Scientist: The target is the RsbT co-antagonist protein RsbRD N-terminal domain-containing protein from Chlorobiaceae.

Target sequence: MNREIVQLIREKRQIVLDQWKGYVLSLFPSAMKSATPIAQAIEHGLGDVLDSFETTPEKRTAALSGVIRILAVQSFSPSKSMSVFFALRSILREIGGSGKRQIKQKHWDEFQTSMEQLTLEAFDSYMVHREKIYQLKVDESLRQSFMTRRGTRA

Starting minibinder: MTKIEKLIKLGDQMHEAEERTIQQMKEVRENLSEEEAIRRIMELAKEWPETMKDLRRQMAEVKAEPN

Computed backbone of the complex, before any changes:
């Protein structure tokens, strides 16, 4: 991960997290309130992703999986879910530009390449989770139909 | 379109098909007799693997493309 972008995240962590959390909560049909248990889990997971950019690929993958599982349970589409990671790039560019910090385009390009790879990893994880959830829903639908038919014999 | 954009588009198609199938099963349970509903839900469950197989194949082809 690009050192200049990681330093921006470290210096502006709370501002980045607040804006990123705000974006994710706005994806809910009625805009999720920040005090709910789901919103707190999202904030924690997003924070873990931010902290993971300085860590090993394995710990980064684990942090991604935590956020992705929450999004998959909410039945967000793949495009809506992956937009979470695209939004981080936009948030960081705005914060980095407004702070008068001179981050050269080379560093943004390196970060964008890293984020594209991270988004591919997130996509694969998301699709695995959604397919498992979908299969459980189909299985439950079948079981409900057979359970009704099998009623108790008296 | 980039590789990730193509994958996301195929993923959205899979998601839409999944949501449509679940909605159809719900409508079948609400609107048909129990016997007819069981028959129709089993038919929908049989169609699911074939639809997903084709979309997964398309995703694999996209992943194999050079960047």
């Amino acid at each position: 991960m690009n050192r200049e972008i990681v330093q921006l995240i470290r210096e502006k962590r709370q501002i980045v997290l607040d804006q990123w959390k705000g974006y994710v909560l706005s994806l809910f049909p009625s805009a999720m309130k920040s005090a709910t248990p789901i919103a707190q889990a999202i904030e924690h997971g997003l924070g873990d992703v931010l902290d993971s950019f300085e860590t090993t690929p394995e710990k980064r993958t684990a942090a991604l999986s935590g956020v992705i599982r929450i999004l998959a349970v909410q039945s967000f589409s793949p495009s809506k879910s992956m937009s979470v990671f695209f939004a981080l790039r936009s948030i960081l560019r705005e914060i980095g530009g407004s702070g008068k910090r001179q981050i050269k385009q080379k560093h943004w390009d390196e970060f964008q390449t890293s984020m594209e790879q991270l988004t591919l990893e997130a996509f694969d994880s998301y699709m695995v989770h959604r397919e498992k959830i979908y299969q459980l829903k189909v299985d439950e639908s079948l079981r409900q139909s057979f359970m009704t038919r099998r009623g108790t014999r008296a | 379109m980039t590789k990730i954009e193509k994958l996301i588009k195929l993923g959205d198609q899979m998601h839409e098909a999944e949501e449509r199938t679940i909605q159809q099963m719900k409508e079948v349970r609400e609107n048909l007799s129990e016997e007819e509903a069981i028959r129709r839900i089993m038919e929908l469950a049989k169609e699911w693997p074939e639809t997903m197989k084709d979309l997964r194949r398309q995703m694999a082809e996209v992943k194999a493309e050079p960047n």

Colleague: All structures here, and all verdicts on whether an edit strengthens, weakens or maintains binding, are computed rather than measured.

Scientist: The binder's Ile38, on helix 2, lies against the target's Ser145, Phe146 and Arg149. What does Ile38Glu do?

Colleague: The variant is predicted to bind more tightly and becomes the parent sequence. Glu38 still touches Ser145 and Arg149 and forms a salt bridge with the arginine, so charge pairing probably explains the gain.

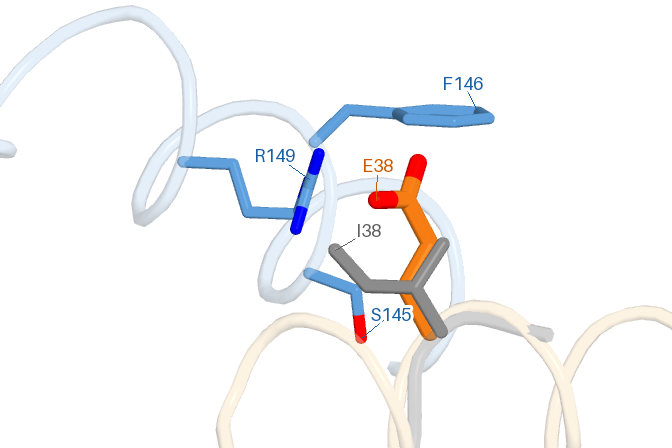
Ile38Glu with the target's Ser145, Phe146 and Arg149, showing the old side chain in gray, the new in orange and target residues in blue. Each close-up shows one of several predicted models, with close polar atoms joined by dashes; some don't hold up in repeat predictions, and the text doesn't count them.

Scientist: What about Asp12Met with Trp48Thr? Asp12, on helix 1, hydrogen-bonds to the target's Ser79, while Trp48, on helix 2, touches its Tyr134.

Colleague: The pair is predicted to be neutral and is not kept. Met12 rests against the target's Ser77, Pro78 and Ser79, while Thr48 hardly reaches Tyr134. New packing may offset the losses, but the edits cannot be judged separately.

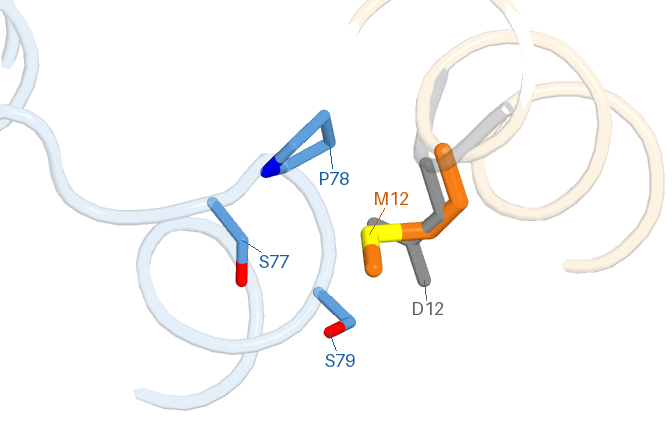
Asp12Met beside the target's Ser77, Pro78 and Ser79.

Scientist: Leu7, on helix 1, contacts the target's Phe123. How does Leu7Gln fare?

Colleague: It performs about the same in silico, so leucine stays. Gln7 still meets Phe123, although the binder's Ile4 loses that contact. Glutamine's methylene groups may cover the ring adequately.

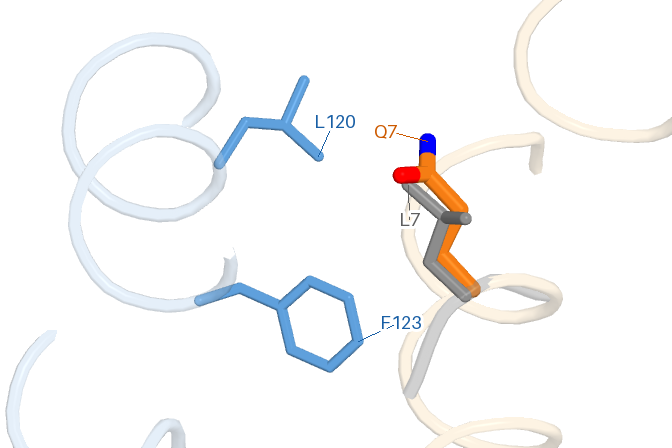
Leu7Gln near the target's Leu120 and Phe123.

Scientist: And Glu19Tyr with Ile41Ser? Glu19, on helix 1, forms a salt bridge with the target's Arg130, and Ile41, on helix 2, touches its Ser141 and Leu142.

Colleague: This variant outperforms the parent sequence in silico, and both edits carry forward. Tyr19 has no stable contact here, while Ser41 hydrogen-bonds to the target's Ser145. The binder's His15 gains a hydrogen bond to the target's Tyr134, as binder residues Thr21 and Ile22 leave that ring. The new polar contacts may help, but neither edit can be credited alone.

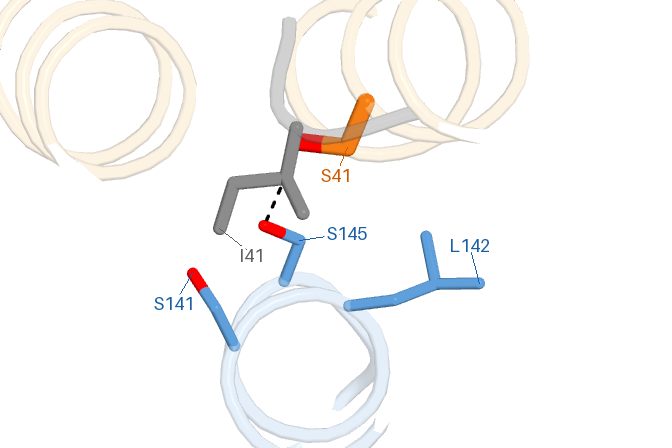
Ile41Ser with the target's Ser141, Leu142 and Ser145.

Scientist: On helix 2, Ala45 touches the target's Leu142 and Met52 its Glu131. What happens with Ala45Glu and Met52Ile?

Colleague: Together they are predicted to be deleterious and are dropped. Glu45 lies against the target's Val138 and Leu142, Ile52 has no lasting contact, and the binder's His15 loses its hydrogen bond. A charge beside hydrophobic residues could be costly, as could losing methionine's reach.

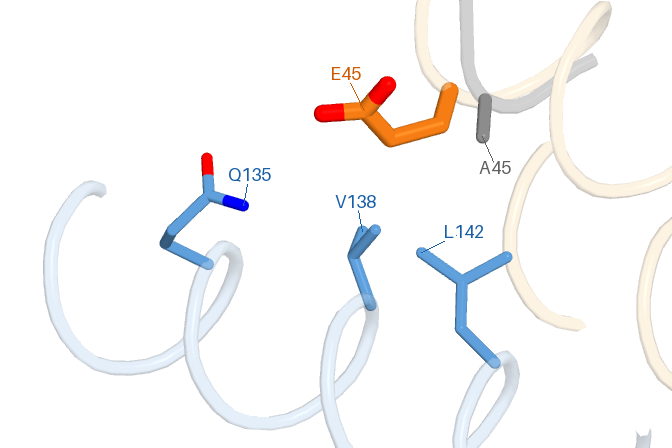
Ala45Glu near the target's Gln135, Val138 and Leu142.

Scientist: His15, on helix 1, touches the target's Ser77 and Pro78 and hydrogen-bonds to its Tyr134. What about His15Met?

Colleague: It is predicted to bind more weakly, so histidine stays. Met15 spreads along the target's loop from Ser75 to Pro78 but leaves Tyr134. Extra loop contact apparently cannot replace a polar ring linking loop and helix.

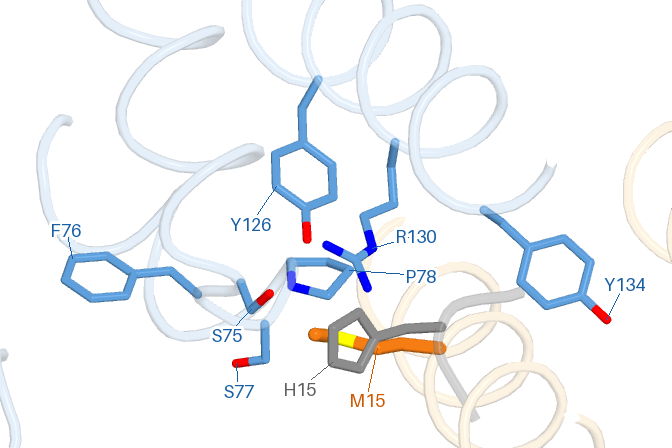
His15Met with the target's Ser75 to Pro78 and Tyr134.

Scientist: Arg29, on helix 1, hydrogen-bonds to the target's Ser141, Gln144 and Ser145. How does Arg29Leu compare?

Colleague: It is predicted to bind far more weakly and is discarded. Leu29 still touches Gln144 and Ser145, but its side chain cannot form hydrogen bonds. This polar patch probably needs arginine's reach and donor groups.

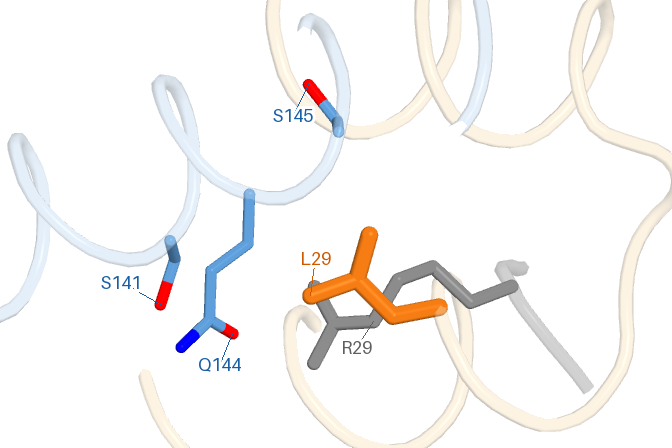
Arg29Leu beside the target's Ser141, Gln144 and Ser145.

Scientist: Back at Leu7, against the target's Phe123, what does Leu7Ile do?

Colleague: It underperforms in silico, and leucine remains. Ile7 touches the target's Leu120 as well as Phe123, while the binder's Ile4, Met14 and His15 each lose some packing. Since glutamine is tolerated, branching close to the backbone may be what disturbs the fit.

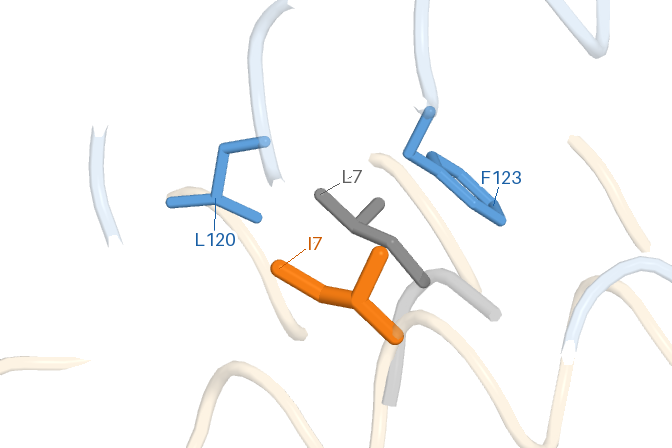
Leu7Ile with the target's Leu120 and Phe123.

Scientist: Gly11, on helix 1, only grazes the target's Pro78, Phe123, Met127 and Tyr134. What about Gly11Phe?

Colleague: The edit is predicted to be deleterious and is left out. Phe11 contacts all of those plus the target's Tyr126, Arg130 and Glu131, while the binder's Met14 loses the target's Met127. The ring may crowd a closely fitting region despite adding contacts.

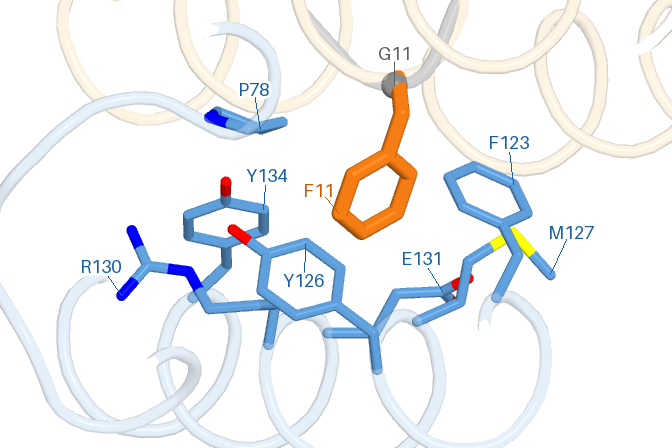
Gly11Phe among target residues including Pro78, Phe123, Met127 and Tyr134.

Scientist: Lys63, on helix 2, forms a salt bridge with the target's Asp124. And Lys63Met?

Colleague: Predicted binding is about unchanged, and lysine stays. Met63 rests against Asp124, and the binder's Arg56 gains packing with the target's Glu131. This salt bridge appears dispensable.

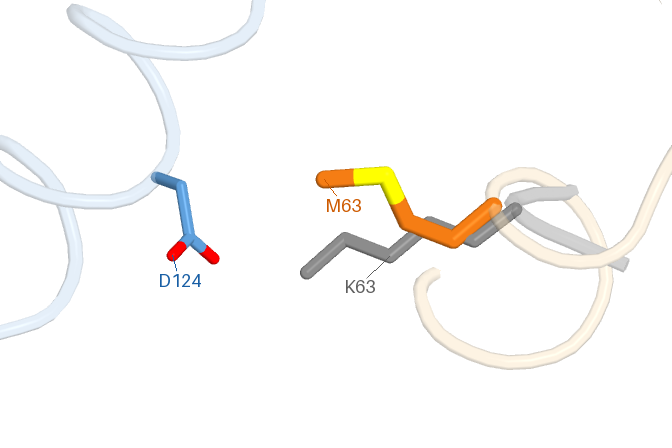
Lys63Met beside the target's Asp124.

Scientist: Glu18, on helix 1, lies against the target's Tyr134 and Lys137. How does Glu18Thr do?

Colleague: It is predicted to be beneficial and joins the parent sequence. Thr18 keeps only Tyr134, and the binder's Trp48 trades a hydrogen bond for packing at the target's Gln135. A shorter side chain may fit better, though the contacts do not clearly explain the gain.

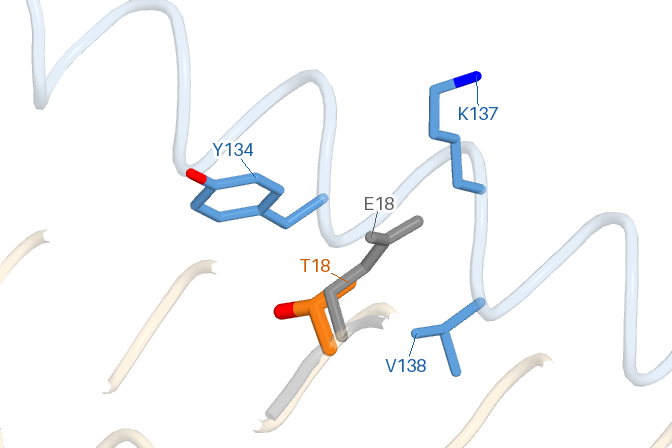
Glu18Thr with the target's Tyr134, Lys137 and Val138.

Scientist: In this parent sequence, the binder's Tyr19 now touches the target's Tyr134 and Lys137. What does Tyr19Trp change?

Colleague: The variant roughly ties in silico, so tyrosine is retained. Trp19 finds no consistent partner, suggesting that those contacts contribute little.

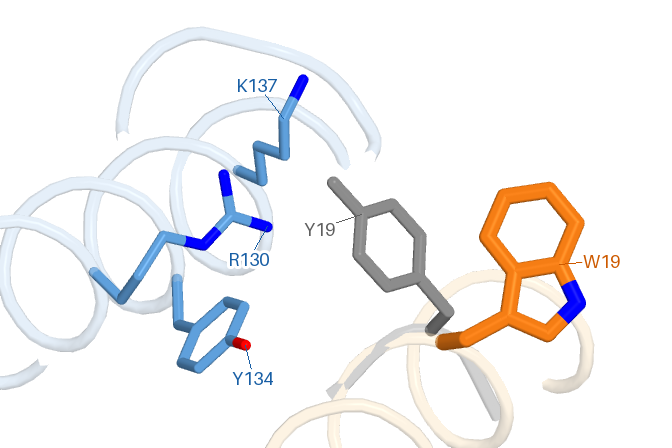
Tyr19Trp near the target's Arg130, Tyr134 and Lys137.

Scientist: Asp12 hydrogen-bonds to both the backbone and side chain of the target's Ser79. What about Asp12Glu?

Colleague: It is predicted to bind more weakly and is dropped. Glu12 touches the target's Pro78 and keeps the side-chain bond but loses the backbone one, and the binder's His15 leaves the loop. The longer acid may be misplaced, though length alone is an unlikely cause, since methionine is tolerated alongside Trp48Thr.

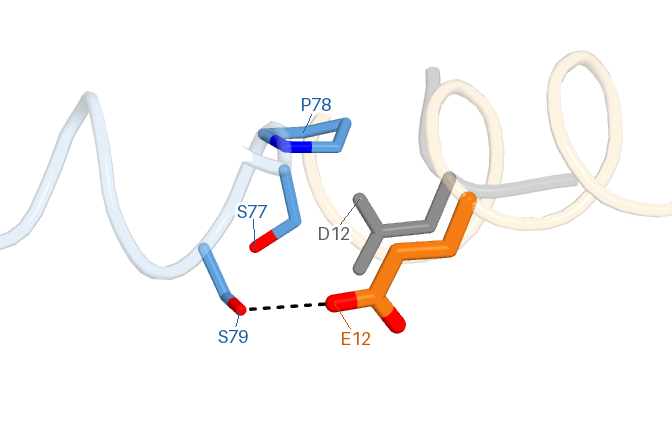
Asp12Glu with the target's Ser77, Pro78 and Ser79.

Scientist: Lys3, on helix 1, has no persistent contact with the target. How does Lys3Arg fare?

Colleague: It is predicted to be neutral and is not adopted. Arg3 merely brushes the target's Leu120, probably too peripheral a contact to matter.

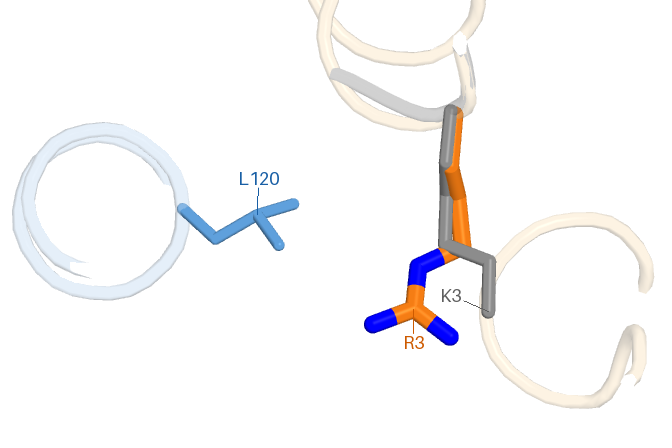
Lys3Arg near the target's Leu120.

Scientist: The binder's Ser41 hydrogen-bonds to the target's Ser145. And Ser41Thr?

Colleague: It about matches the parent sequence in silico, so serine stays. Thr41 only skims the target's Leu142 and Ser145, and the binder's Arg29 loses a hydrogen bond to the target's Ser141. Ser41's own bond therefore seems inessential.

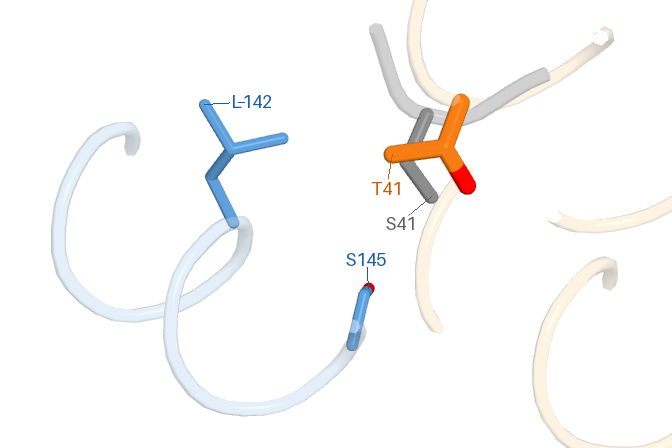
Ser41Thr beside the target's Leu142 and Ser145.

Scientist: Ile4, on helix 1, sits against the target's Thr119, Leu120 and Phe123. What does Ile4Val do?

Colleague: Predicted binding holds about level, and isoleucine remains. Val4 loses Phe123 but keeps the other two, so a smaller hydrophobic residue apparently suffices.

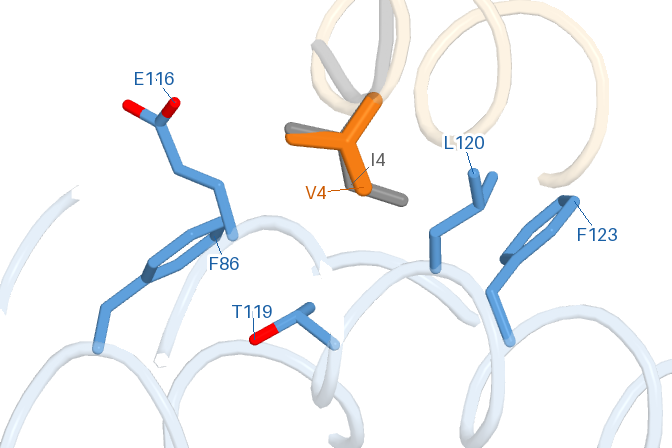
Ile4Val with target residues including Thr119, Leu120 and Phe123.

Scientist: Which variant is best overall?

Colleague: The one carrying Glu18Thr, Glu19Tyr, Ile38Glu and Ile41Ser, which is predicted to bind far more tightly than the starting design.

Its sequence: MTKIEKLIKLGDQMHEATYRTIQQMKEVRENLSEEEAERRSMELAKEWPETMKDLRRQMAEVKAEPN

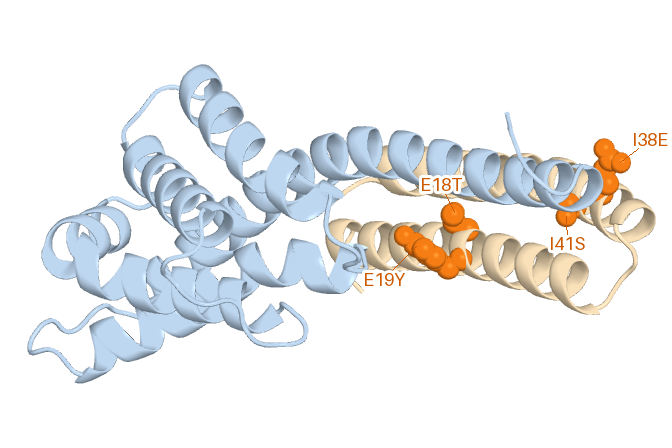
The whole final complex, with the target pale blue, the binder pale orange and side chains that differ from the start as orange spheres.

Scientist: So what does this target want from a binder?

Colleague: The predictions favor hydrophobic cover at one end and polar partners at the other. The binder's Ile4, Leu7, Ile8 and Met59 surround the target's Phe123. At the far end, they favor Arg29 donating hydrogen bonds around the target's Ser141 and Gln144, and an acid at binder position 38 facing its Arg149.

In between, they favor the binder's tiny Gly11, Asp12 at the target's Ser79, and His15 and compact Thr18 against its Tyr134. The binder's Tyr19 and Ser41 are supported only as a pair, and positions 3, 4 and 63 tolerate the edits tried.

Above all, the predictions argue against giving up Arg29's hydrogen bonding. They also disfavor isoleucine at binder position 7, a bulky ring at 11, glutamate at 12, methionine at 15, and Ala45Glu combined with Met52Ile.